The starting design was a 64-residue minibinder of three helices, with the first two resting against its target, a DUF45 domain-containing protein from Actinomycetota. All structures and binding outcomes described here were predicted by computation rather than measured.

Target sequence: MSRAAPARPAVPTTEPEPKALDVEQPRWPFEVQVVRSTRRKRTVGAQMKGDVLFVTVPSWMSRAEEAVWRDRWADRFRRKANADRVDLRERSTTLARRYDLPRPREIHWSDGMKSQWGSCTPSISTIRLSSRLAAFPSWVLDYVIVHELAHLVVLAHNDEFWRIVHQFPKSERAIGYLIARSDDAEDID

Starting design: MKKLTKKEKKEFIEDIKDWAKDNPDVDDEDIDDQLEFVYIMSKISPEEYRKLFKIAKKIVKKYQ

Predicted structure:
């Protein structure tokens, strides 16, 4: 049985836009410690032990490279921790009821979405969401869910589609947030 | 279709053995985590990745 290769990771995303005050929030909800191993030669790995993420690197690695791999692994574990706390089935059901939209047969996270925040395949009633959304404010995530639920009813981004989506109160703010976080403009639209 | 060199593959195998001895309760996701560096930095093909994953999984099972 073969296992598909993982998608190549994107450059780490920036944090959400800070508030007007210069208050920095911790980048990760856990402590991160780097272990430089003299025995390790060809791998870099990470493992949660308690509330600490241990990132093990070969001792030959430069400090600059170490920082890159530390942040990469810590950002990945942050996304997983955030995703594990989100019940997509429950959220999509609540939003579908609130806005009088169909419930999807399946809704799940996808780590491989690089050019889209979400996608809907209406013929099989399935919604996929970029796991990057798990790190964003909940109203951004909810906007993308509503957007994809609307695609179960309206395929094209016409006036009817936007009437549905704009029922979500923060729709315009969420769109702006997602545009600001896009590297090259490919969005859910 | 890039593959690891013979030396690189030997180094990978030894790293996995040392890791598996120290971490007896690992799963497939943990194995993927260990392979990520070599996959990205050595730019190996997806086919080579799958082969290395199978090798790593076999190694891990010996220490569980």

Helix 1 lay along a basic target loop running from R39 to V44, presenting the acidic residues E8, E11, D15 and D18. Helix 2 placed F37 between that loop and the target's W69, while its E29, D33 and E36 formed salt bridges with the target helix carrying R72, R76 and K80.

Trial 1 combined E11W, E29D and Y39Q, and was predicted to bind worse than the start. Binder E11 had paired with target R42, and binder E29 with target K80, whereas Y39 on helix 2 had no consistent partner. The variant could not be placed reliably. Removing one acid and shortening another may have disrupted those pairings, but their effects could not be separated.

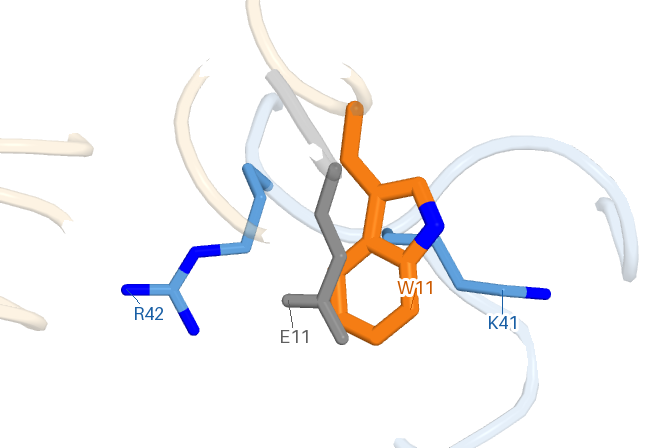
E11W beside target K41 and R42, with the old side chain in gray, the new one in orange and target residues in blue. In every panel, a dashed line is a polar contact in that particular model; the description keeps to bonds found in a majority of the models.

In trial 2, F37I came out behind in the prediction. The binder's phenylalanine had nestled against target R42, T43, V44, M61 and W69, and with isoleucine no dependable binding position emerged. A shorter, branched side chain probably could not span the surface covered by the flat ring.

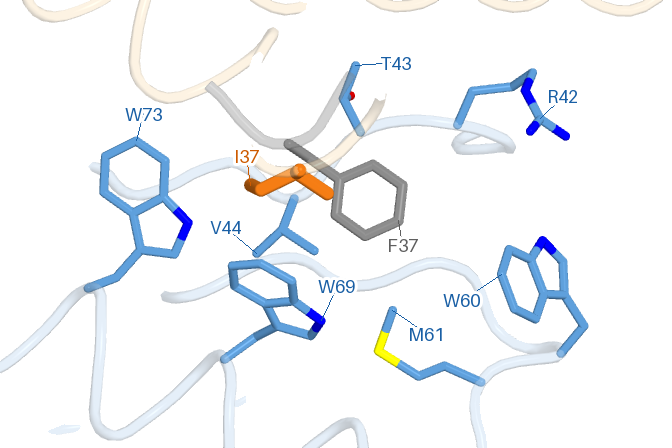
F37I among target R42, T43, V44, W60, M61, W69 and W73.

D15G, in trial 3, left predicted binding about the same and was not kept. This helix 1 aspartate had hydrogen-bonded to the backbone of target K41, R42 and T43, and to the T43 side chain. Glycine only grazed T43, but the binder shifted, bringing its I16, W19 and D22 against target T43, W73 and Q47, respectively. These gains may have offset the losses, which also included the salt bridges from binder E29 to target K80 and from binder E36 to target R76.

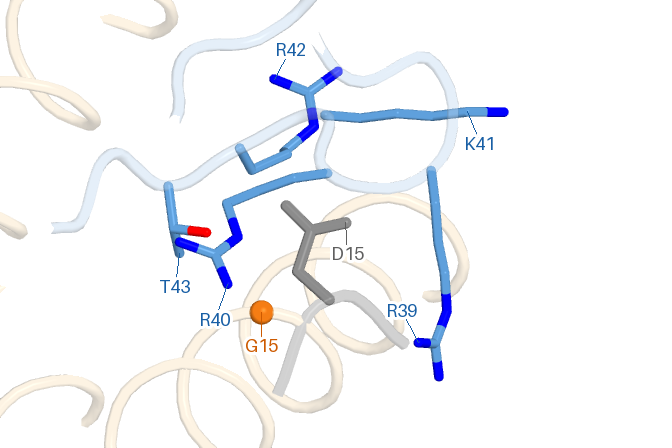
D15G beside the target loop from R39 to T43.

Trial 4 brought together E11W, E36I and Y39E, and the prediction put it behind the running best. Binder E36 had bridged to target R72 and R76 while leaning on W73, so, counting E11, two acids facing arginines became hydrophobic. That plausibly suited a basic surface poorly, although the variant's placement was too uncertain to reveal new contacts.

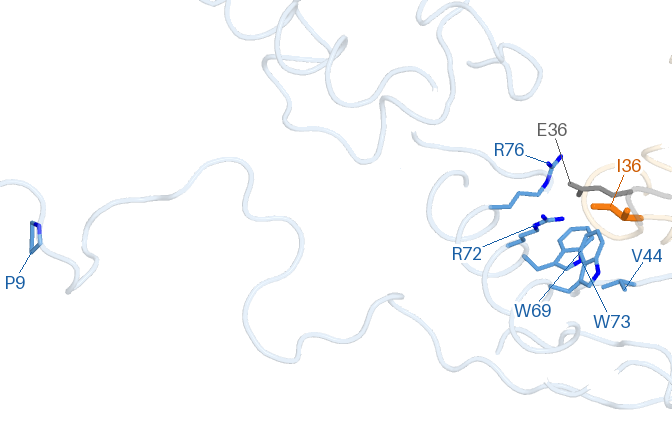
E36I with nearby target residues, including W69, R72, W73 and R76.

With D15H, D18S and K43G, trial 5 was predicted to bind far worse. Helix 1 gave up both the aspartate that held the target loop and the one paired with target R39, while the binder's loop residue K43 had made no lasting contact. No reliable complex emerged, perhaps because too much negative charge had been removed opposite the basic loop.

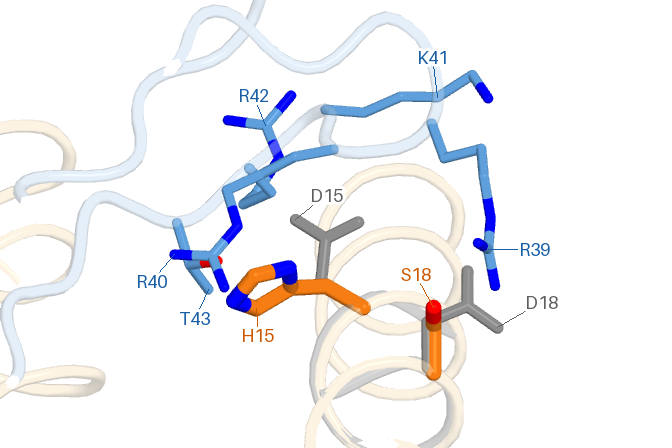
D15H and D18S near target R39 to T43, with the variant overlaid on the earlier design's pose.

Trial 6, carrying D15R, D32A and F53V, also came out far behind in the prediction, with no trustworthy placement. Binder D32 on helix 2 and F53 on helix 3 had not engaged the target consistently. Arginine at binder position 15 may have been repelled by target R40, K41 and R42, though shrinking F53 could also have disturbed the binder's own fold.

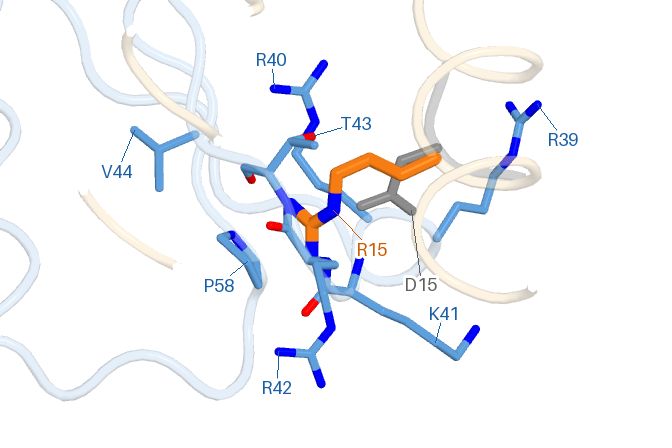
D15R near target R39 to V44 and P58, overlaid on the earlier design's pose.

Trial 7 made the single mutation E11M and was predicted to bind worse. The binder's glutamate had rested on target K41 and formed a salt bridge with R42, and the variant's position was uncertain. Methionine has similar reach but no charge, which suggested that the charge itself mattered here.

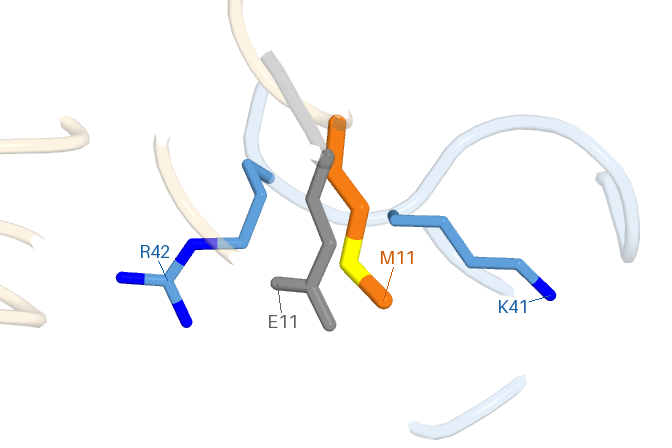
E11M beside target K41 and R42.

D18L, N23D and E29Q put trial 8 behind in the prediction. Binder D18 and E29 lost the charges that had paired with target R39 and K80, while the binder's loop residue N23 had only brushed target Q47 and K49. The new acid in that loop apparently did not compensate, but there was no dependable complex to check this against.

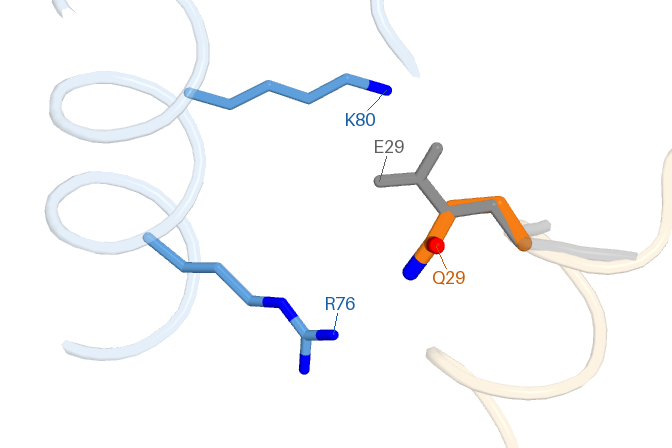
E29Q near target R76 and K80, overlaid on the earlier design's pose.

In trial 9, Y49L came out level in the prediction and was not retained. Neither side chain at this helix 3 position held a contact with the target. Elsewhere, target K80 exchanged binder E29 for D30 as its partner, replacing one salt bridge with another.

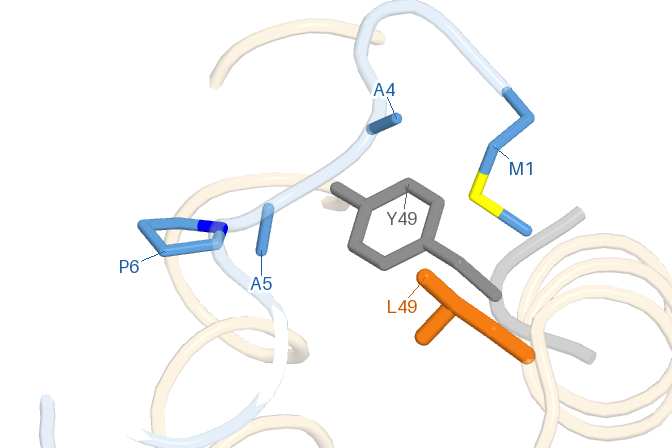
Y49L with target M1, A4, A5 and P6.

Trial 10 introduced E11F, D15F and Y49M, and predicted binding was far worse. Two helix 1 acids became rings that could neither pair with target R42 nor make the same hydrogen bonds to the loop backbone. The complex was too uncertain to interpret, but those losses seemed a likelier cause than the change on helix 3.

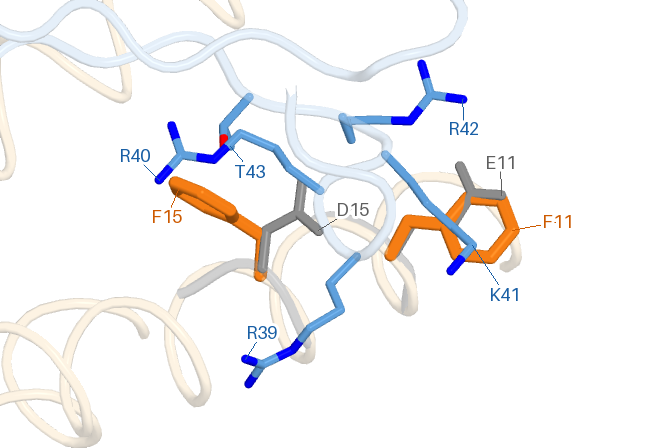
D15F and E11F near target R39 to T43, overlaid on the earlier design's pose.

I44F, the only mutation in trial 11, was predicted to bind worse. This binder loop residue had no regular target partner, and the variant could not be positioned with confidence. The contacts did not explain the result.

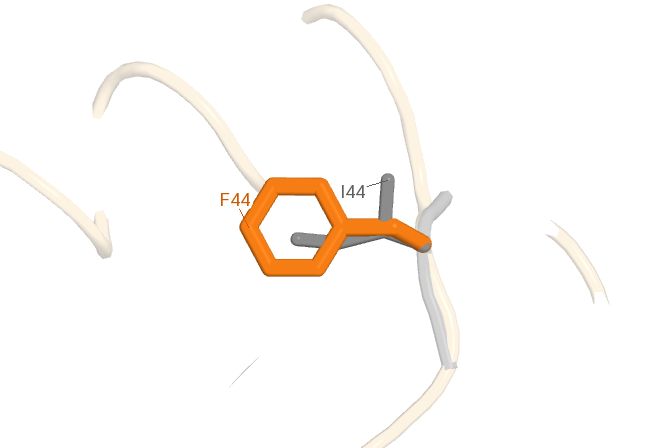
I44F overlaid on the earlier design's pose, with no target residue close enough to draw.

Trial 12 tested F37L, which fell behind in the prediction. Like isoleucine, leucine kept this helix 2 position hydrophobic yet gave no reliable placement. Together, the two trials suggested that the site between the target's loop and W69 favored the size and flatness of phenylalanine.

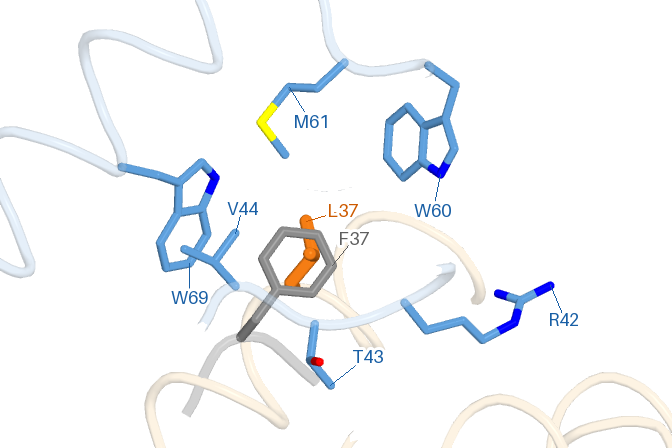
F37L among target R42, T43, V44, W60, M61 and W69.

In trial 13, S42F was predicted to bind far better and became the running best. At the end of helix 2, serine had scarcely reached target R42, whereas phenylalanine lay against both R42 and W60. An aromatic ring can pack with tryptophan and interact favorably with arginine's flat, charged group, which probably accounted for the gain. Binder M41 also reached target E65, while binder E29 lost its salt bridge to target K80.

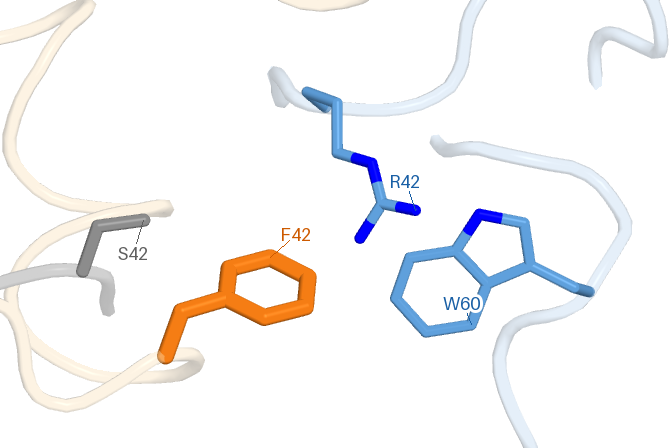
S42F beside target R42 and W60.

Trial 14 added D22E, D33L and E36D to that design and came out ahead in the prediction, so all three were carried forward. Binder L33 traded aspartate's salt bridge with target R76 for packing across R72, W73 and R76, whose ring and long side chains offer nonpolar surface. Binder D36 lost glutamate's bridges to those arginines and only skimmed target W69. On helix 1, E22 made a backbone hydrogen bond to target Q47, where D22 had lacked a partner.

The binder also shifted, setting its I16 on target T43 and its W19 on target W73, while its N23 hydrogen-bonded to the backbone of target A46. This broader fit may have explained the improvement, but no single mutation could be credited.

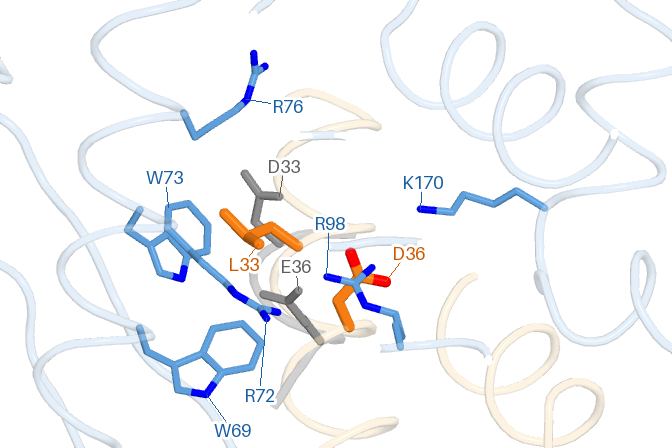
D33L and E36D near target W69, R72, W73 and R76, with the old binder overlaid on the new pose.

D15T, D36A and M41F left trial 15 far behind the running best in the prediction. Binder T15 still touched target T43 but lacked aspartate's hydrogen bonds, and as the binder moved, its E11 and F12 lost their packing against the target loop. On helix 2, A36 remained marginal, and F41 added target W69 to methionine's contacts with W60 and E65. The loosened hold on the loop was the likeliest cause, although glycine at position 15 had been tolerated in the starting design.

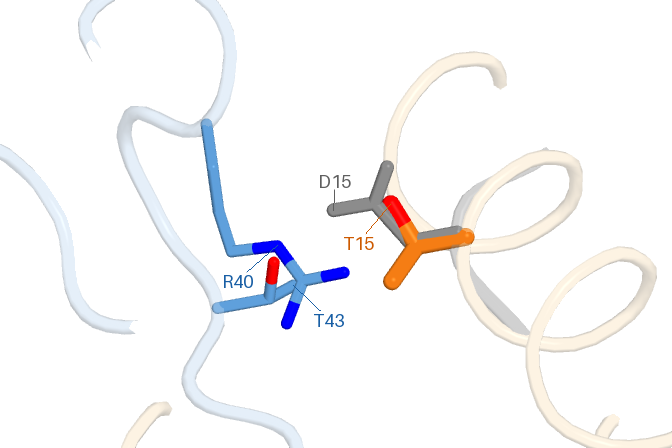
D15T beside target R40 and T43, with the old binder overlaid on the new pose.

Trial 16, D32M, made little difference to predicted binding and was not adopted. This helix 2 position went from having no stable partner to glancing off target P6. The binder shifted, but methionine apparently found little to pack against.

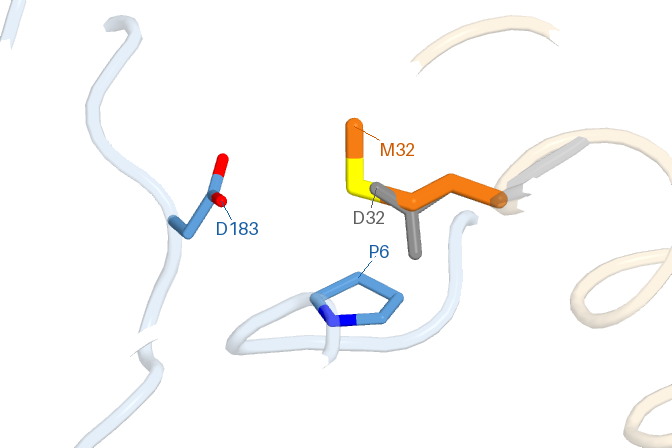
D32M with target P6 and D183, the old binder overlaid on the new pose.

In trial 17, V26A was predicted to bind about as well as the running best, which stayed in place. Neither residue at this binder loop position engaged the target steadily. Binder N23 stopped packing against target Q47 and binder E29 lost a salt bridge to target R79, at no evident cost.

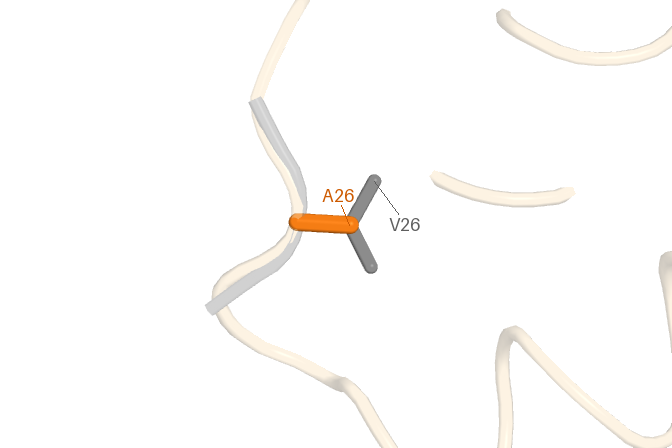
V26A with the old binder overlaid on the new pose and no target residue close enough to draw.

The best design overall came from trial 14 and carried D22E, D33L, E36D and S42F. It was predicted to bind far better than the start, with a confidently modelled interface.

Final design: MKKLTKKEKKEFIEDIKDWAKENPDVDDEDIDLQLDFVYIMFKISPEEYRKLFKIAKKIVKKYQ

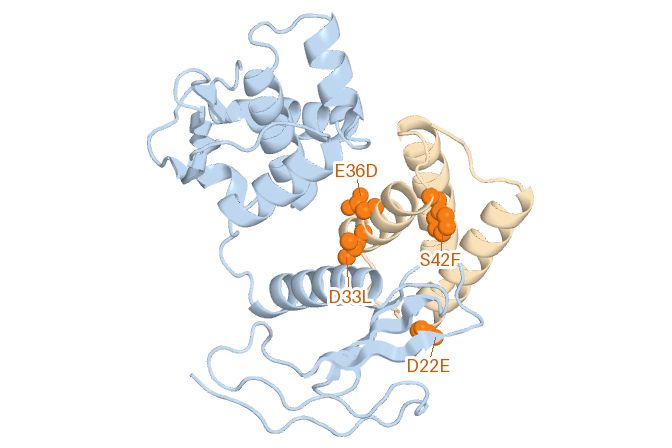
The whole final complex, with the target in pale blue, the binder in pale orange and side chains that differ from the start as orange spheres.

Against this target, the predictions favored an acidic helix 1 facing the basic loop, with binder E8 and E11 paired to target R42, binder D18 to target R39, and binder D15 hydrogen-bonded to the loop backbone. On helix 2 they favored phenylalanine at position 37, between the target loop and W69, and another at position 42, against target R42 and W60. Leucine at binder position 33 fitted against target W73 as part of a favorable combination, while binder D27, E29 and D30 met the nearby positive charges of target R76, R79 and K80.

The predictions disfavored neutralizing binder E11, replacing its F37 with leucine or isoleucine, and putting phenylalanine at its position 44. Binder D15 could become glycine without predicted loss, but every combination that placed histidine, arginine, phenylalanine or threonine there fell far behind. The single mutations at binder positions 26, 32 and 49, which had little contact with the target, offered no predicted advantage.